Mutating a minibinder against a Marinobacter DUF6174 protein

The target is a DUF6174 domain-containing protein from an unclassified Marinobacter, possibly a single domain of it: MKTRSFTIAALTLLAGVSGCSGALSSAPGISAQGAPETLADARERWRASQIGDYQITVQQSCFCLQEFTQPLRITVRDARVVSVAGLTQPLTQPDQLDRSRLTVEGLFDFIADAQRRQVERLDVSYHPQYGYPSEIAYDGHAMIADDEISYRLSDLVPE

The starting binder has 63 residues: QIPMTLERYEKYKKYLKLIADNLGLSRKEFKAVKKELQREVRASPDVEEAYLRVVRRVRERQQ

This is the structural model for those sequences.
Amino acid sequence: MKTRSFTIAALTLLAGVSGCSGALSSAPGISAQGAPETLADARERWRASQIGDYQITVQQSCFCLQEFTQPLRITVRDARVVSVAGLTQPLTQPDQLDRSRLTVEGLFDFIADAQRRQVERLDVSYHPQYGYPSEIAYDGHAMIADDEISYRLSDLVPE
Amino acid sequence: QIPMTLERYEKYKKYLKLIADNLGLSRKEFKAVKKELQREVRASPDVEEAYLRVVRRVRERQQ
């Protein structure tokens, strides 16, 4: 019995052909089909990456405390926020942040809910590699708690 | 721009609720008035003066 799974070398047809030669070369980690154009495709791109733990930068623009509009470094474990750090100034009111708006998974749920409610404005761009929402512009209904808000996500680091 | 401190934000929320409860606005009108209030609060060191200015304009339009 040959313990060399290197008949796996026969497998290396794939390696020898290399996925790079199967399409016009784009940078590694960027889909040849470009960024997802729908929430469903974006969720699938994100799921396929198998990223459960990560850090990401989230910056929101809103009518809110000034310290909440800085870039925030978010640490996520099992789809839950375990830390939030202000990148330009300390947070003094971290308990007033809506943590469900600070994760990729939470923002996917926000987008889905906004689509179901047919809000006044919802413009979303998705990251071309990971599918996470890279930009969101939102204008909901005229309710007290439902202000205009935008999000910019960047600097994903899988962990 | 005037920093949005916690004190200013709590006053804004209070006054926005007073507008919602007392001026009889449709949803579309309320959205526009909320944007007016946000604009006035950003520009004013006194949140109450911003509120009173907005209420005056709304009531004049309702005549």

The site lies mostly on target loops. Target Phe63, Cys64 and Leu65 form a hydrophobic patch, met by Met4 in the binder's opening loop, Leu6, Tyr9 and Tyr12 in helix 1, and Gln38, Val41 and Arg42 in helix 2. Binder Phe30 touches target Ala142 and Met143, while binder Lys31, Lys34 and Lys35 pair with the target's acidic Glu120, Asp139, Asp147 and Glu148. Throughout, residues numbered below 50 are the binder's and those above 60 are the target's.

All structures and binding outcomes here are computed, not measured. Each mutant is compared with the parent sequence, meaning the best design so far.

The first mutant, with tryptophan in place of Tyr9 and methionine in place of Tyr12, is predicted to bind far less avidly than the parent sequence. Both helix 1 tyrosines lie against target Phe63, and Tyr9 also covers Cys64 and Leu65. The mutant has no reliable docked structure, but since both replacements are hydrophobic, shape may matter here as much as greasiness.

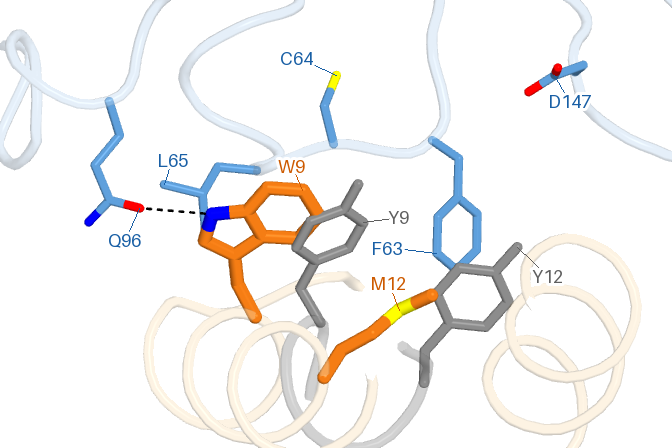
Trp9 and Met12 near target Phe63, Cys64 and Leu65, with old side chains gray, new ones orange and target residues blue. Throughout, dashed lines are the polar contacts of just the one model drawn; the discussion ignores those that don't recur across predictions.

The binder with phenylalanine in place of Tyr9, glutamine in place of Tyr12 and proline in place of Lys31 is expected to underperform the parent sequence badly. Its position on the target is uncertain. Phenylalanine removes only a hydroxyl, but glutamine gives up a ring beside Phe63, and proline both removes the charge that pairs with Glu120 and Asp139 and may distort helix 2.

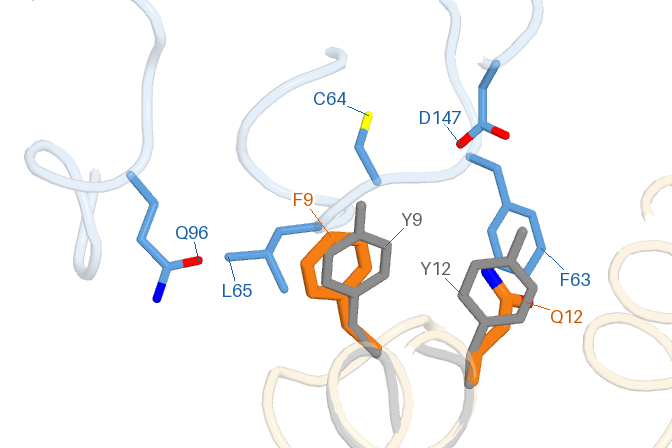
Phe9 and Gln12, laid onto the earlier design's pose, near target Phe63, Cys64 and Leu65.

With glycine in place of Ile2, tryptophan in place of Phe30 and arginine in place of Lys31, the model puts the mutant below the parent sequence. Position 2 makes no lasting contact in either form. Trp30 still touches Ala142 and Met143 and adds a hydrogen bond to the Ala142 backbone, while Arg31 keeps the salt bridges to Glu120 and Asp139. These contacts do not explain the decline.

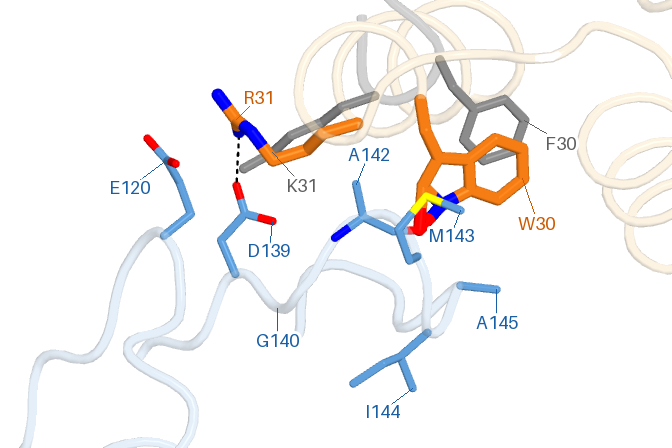
Arg31 and Trp30 with target Glu120, Asp139, Ala142 and Met143.

After tyrosine is put in place of Lys35 and leucine in place of Gln38, the predicted affinity falls steeply. No dependable complex emerges. Tyrosine cannot reproduce the salt bridge from Lys35 to target Glu148, and leucine puts a branched, nonpolar side chain where Gln38 meets Phe63. Either helix 2 mutation could be responsible.

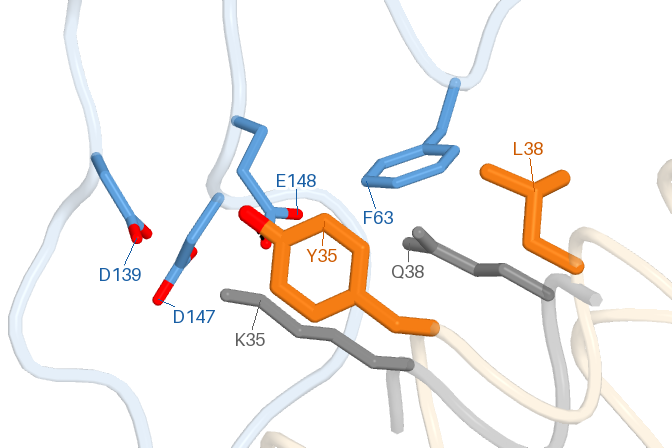
Tyr35 and Leu38 with target Phe63 and Glu148.

If proline goes in place of Tyr9, arginine in place of Lys17 and glutamine in place of Lys35, the parent sequence is predicted to be much the better binder. The mutant cannot be placed with confidence. Lys17 has no steady partner to lose, so suspicion falls on proline, which removes the ring on the hydrophobic patch and may kink helix 1, and on glutamine, which offers Glu148 no charge.

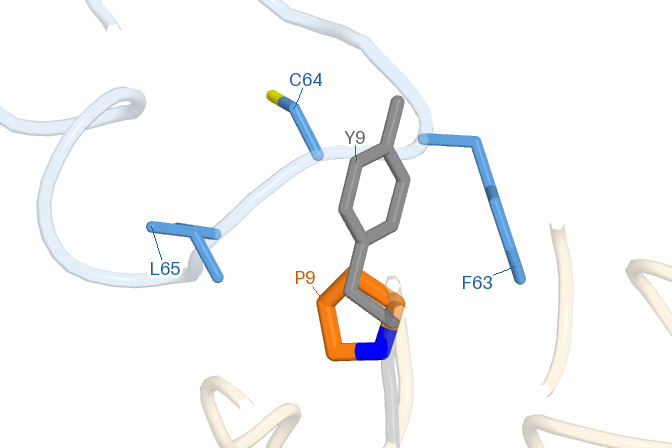
Pro9, laid onto the earlier design's pose, beside target Phe63, Cys64 and Leu65.

Set against the parent sequence, a mutant with glutamate in place of Leu18 and leucine in place of Arg42 is far stronger in predicted binding. Position 18, in helix 1, stays clear of the target. At position 42, in helix 2, leucine takes over arginine's contact with Phe63, plausibly covering that ring without bringing a charge to a nonpolar surface. The two contributions cannot be separated, and both mutations pass into the new parent sequence.

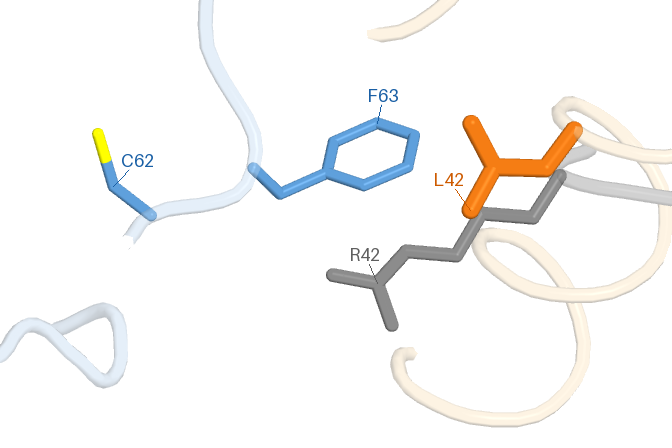
Leucine in place of Arg42 beside target Cys62 and Phe63.

The mutant with arginine in place of Tyr9 and tyrosine in place of Leu42 is likely to bind far less avidly than this parent sequence. Both original residues touch Phe63, and the mutant finds no convincing fit. Arginine brings a charge to the hydrophobic patch, and tyrosine may be too bulky for the space leucine fills.

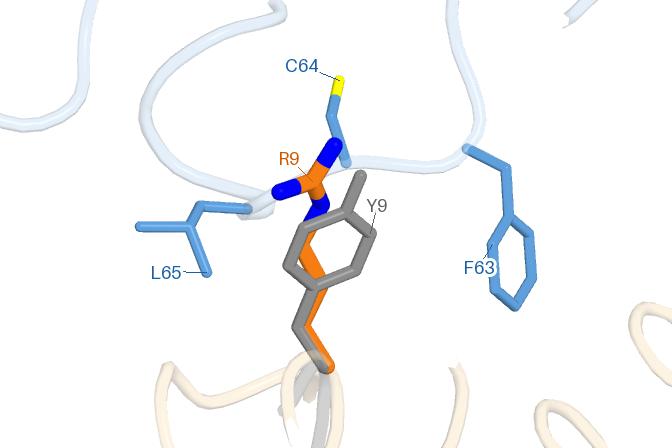
Arg9, laid onto the earlier design's pose, beside target Phe63, Cys64 and Leu65.

The binder with arginine in place of Lys35 and serine in place of Gln38 is computed to fall well short of the parent sequence. Its docking is unresolved. Arginine retains the charge that suits Glu148, though in a different shape, while serine may be too short to reach Phe63 as glutamine does. Conserving that charge is not enough in this combination.

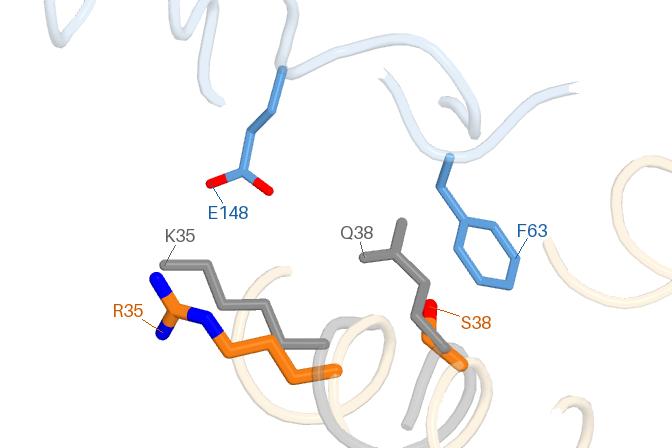
Ser38 and Arg35 with target Phe63 and Glu148.

With leucine in place of both Ala20 and Lys31, the prediction places the mutant below the parent sequence. In helix 1, Ala20 rests on target Ile144, whereas Leu20 only grazes Met143. Leu31 touches His141 but gives up the salt bridges to Glu120 and Asp139. A new hydrogen bond from Lys34 to the Ala142 backbone apparently does not make up for these losses.

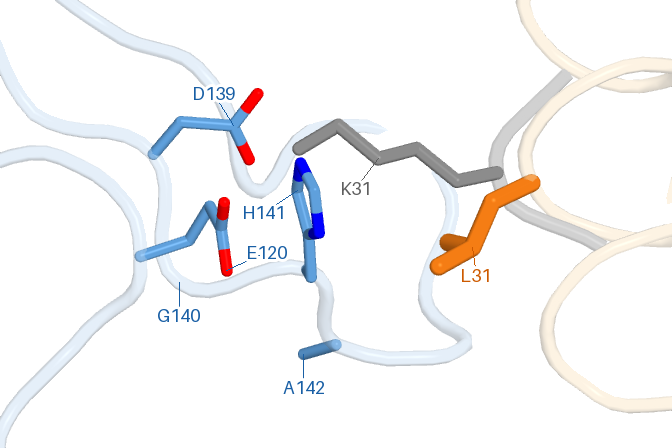
Leu31 with target Glu120, Asp139, His141 and Ala142.

After phenylalanine is put in place of Leu16 and asparagine in place of Lys31, the binder shows a large loss in predicted affinity. In helix 1, Leu16 touches Ile144, and the larger Phe16 extends to Met143 and Ala145 as well. Tyr12 gains a hydrogen bond to the Ala145 backbone. However, Asn31 keeps only the contact with Ala142, and both its salt bridges and the one from Lys35 to Glu148 disappear. The lost charge pairing may outweigh the added packing.

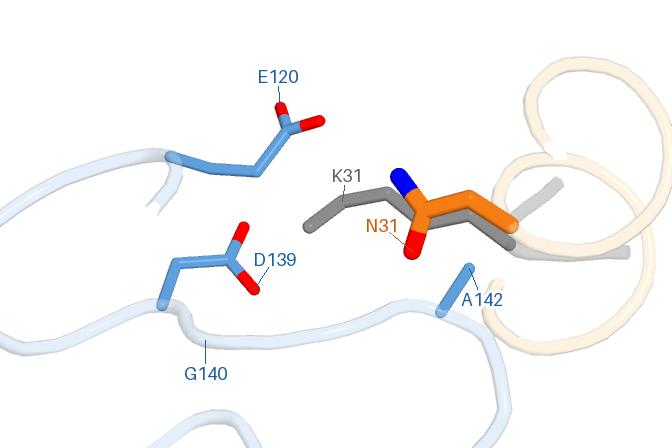
Asn31 with target Glu120, Asp139 and Ala142.

If serine goes in place of Tyr9, arginine in place of Tyr12 and leucine in place of Gln38, the parent sequence is expected to bind far better. All three original residues touch Phe63, and without them no trustworthy arrangement is found. Exchanging the rings for a small polar group and a charged one probably leaves the patch poorly covered.

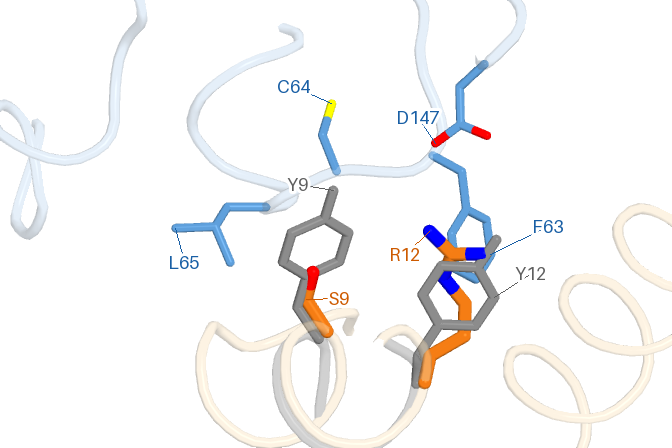
Ser9 and Arg12, laid onto the earlier design's pose, near target Phe63, Cys64 and Leu65.

Compared with the parent sequence, a mutant with asparagine in place of Arg27 and glutamate in place of Gln38 is much weaker in modelled binding. In helix 2, Arg27 lies against target His141, while the shorter Asn27 touches Met143 instead. Glu38 still meets Phe63 but sets a negative charge close to Glu148. Both mutations make the binder more negative at an acidic site, so repulsion is a reasonable explanation.

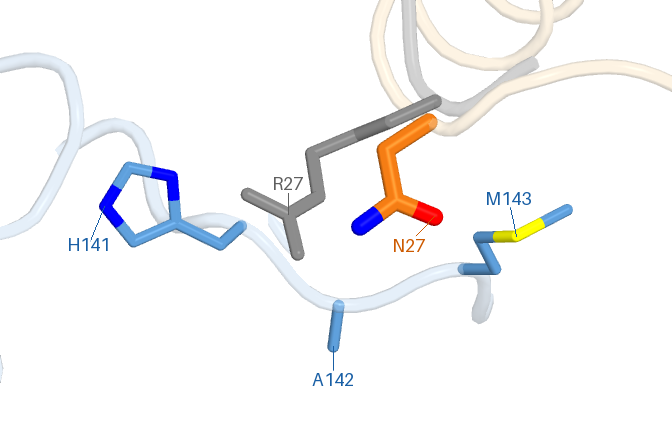
Asn27 with target His141, Ala142 and Met143.

The mutant with glutamate in place of Lys13, arginine in place of Ala20 and isoleucine in place of Val41 is predicted to bind more avidly than the parent sequence. Glu13 just brushes Ala145, where lysine had no steady contact. Arg20 trades alanine's contact with Ile144 for packing and a backbone hydrogen bond at Met143, and Ile41 stays on Phe63 with one more carbon. Tyr12 and Lys34 also gain hydrogen bonds to the backbones of Ala145 and Ala142. A firmer hold on this target loop may explain the gain, and all three mutations join the parent sequence.

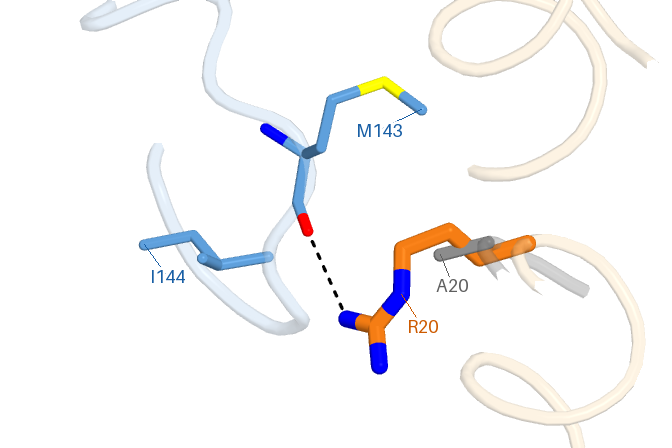
Arginine in place of Ala20 beside target Met143 and Ile144.

The binder with valine in place of Pro3, isoleucine in place of Leu16 and glutamine in place of Lys34 is predicted to trail the parent sequence by a wide margin. Val3 sits closer against target Gln66, but Ile16 loses leucine's contact with Ala145. Lys34 bridges to Asp147 and hydrogen-bonds to the backbones of Ala142 and Ile144, whereas neutral Gln34 merely skims the loop. Tyr12 also lets go of Ala145, and Met4 of Leu65, suggesting a general loosening.

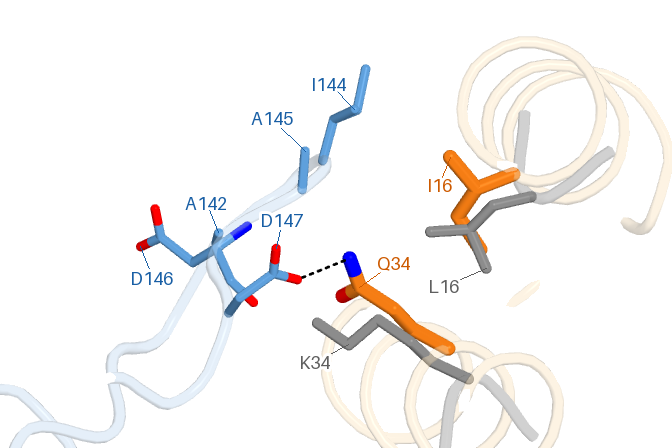
Gln34 and Ile16 with target Ala142, Ile144, Ala145 and Asp147.

With glycine in place of Pro3 and glutamate in place of both Met4 and Arg27, the calculation puts the mutant far below the parent sequence. It yields no credible bound structure. Met4 covers the hydrophobic patch and shares a backbone hydrogen bond with Gln66, so a charge there, next to a flexible glycine, could unseat the opening loop. Glu27 also reverses the charge that lies against His141 and Met143.

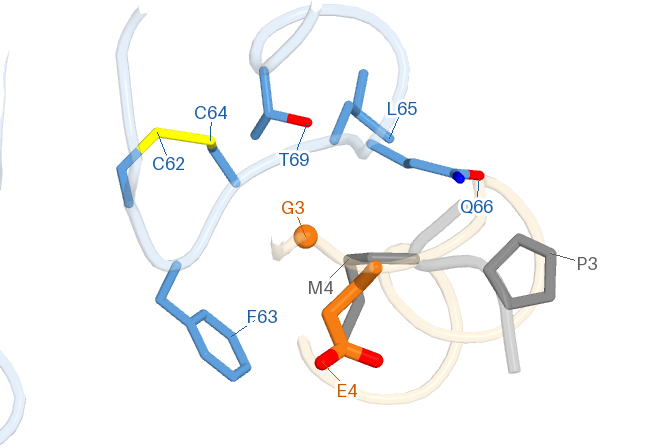
Glu4 and Gly3 near target Phe63, Cys64, Leu65 and Gln66.

After glutamate is put in place of Lys35 and arginine in place of Leu42, the expected affinity drops sharply. The salt bridge to Glu148 becomes a meeting of like charges, and Lys34 loses its hydrogen bond to Ala142. Arg42 still touches Phe63 but restores the starting residue, so repulsion and the loss of leucine may both contribute.

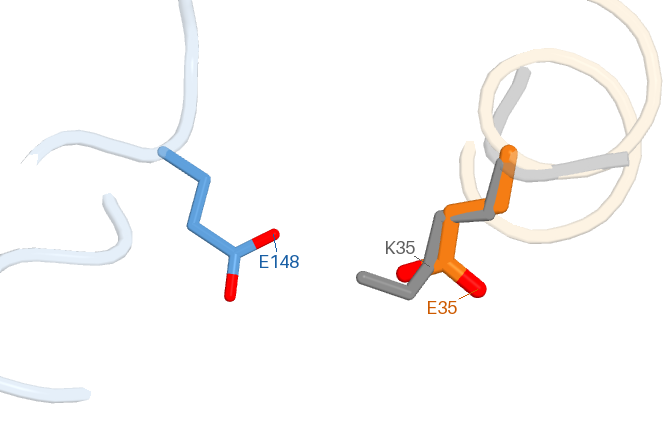
Glu35 beside target Glu148.

If tyrosine goes in place of Leu6, leucine in place of Tyr9 and methionine in place of Arg27, the parent sequence is computed to be by far the better binder. Tyr6 makes only glancing contact with Leu65, where leucine fits snugly. Leu9 keeps Phe63 and Leu65 but misses Cys64, and Met27 keeps Met143 but leaves His141. Met4, Tyr12 and Arg20 also lose contacts. New polar bonds from Lys31 to Gly140 and from Lys35 to Asp139 seem unable to offset the poorer packing.

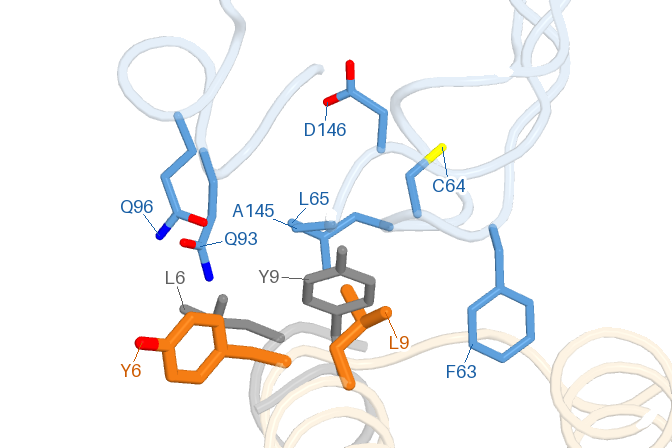
Leu9 and Tyr6 with target Phe63, Cys64, Leu65 and Gln96.

The best design carries Glu13, Glu18, Arg20, Ile41 and Leu42. Its interface is modelled with confidence, and it is predicted to bind far better than the starting binder: QIPMTLERYEKYEKYLKEIRDNLGLSRKEFKAVKKELQREILASPDVEEAYLRVVRRVRERQQ

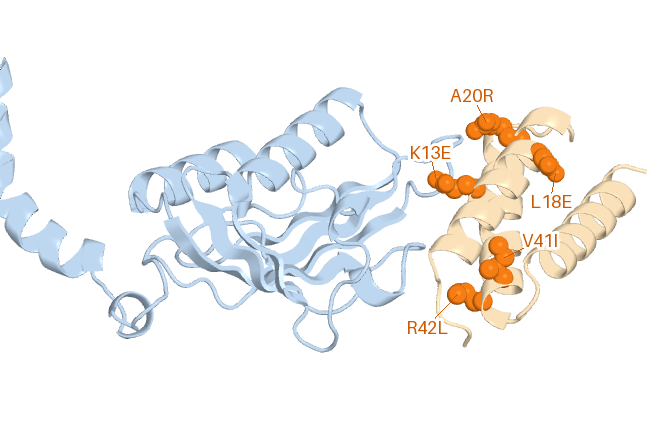
The final complex, with the target pale blue, the binder pale orange and side chains that differ from the start as orange spheres.

The predictions favor a binder that surrounds target Phe63 and its neighbors with closely fitted side chains: Met4, Leu6, Tyr9, Tyr12, Ile41 and Leu42, together with neutral Gln38. Along the target loop from His141 to Ala145, they favor packing by Leu16, Arg27 and Phe30, with Tyr12, Arg20 and Lys34 hydrogen-bonding to the backbone. Facing the acids they favor lysines, with Lys31 pairing with Asp139 and Glu148 in the final model, Lys34 with Asp147, and Lys35 with Glu148.

Because every mutant carries several mutations, these preferences are inferences. The predictions argue against replacing either helix 1 tyrosine, removing the lysine charges, putting proline in the contacting helices, adding charge to the hydrophobic patch, or setting glutamate near target Glu148.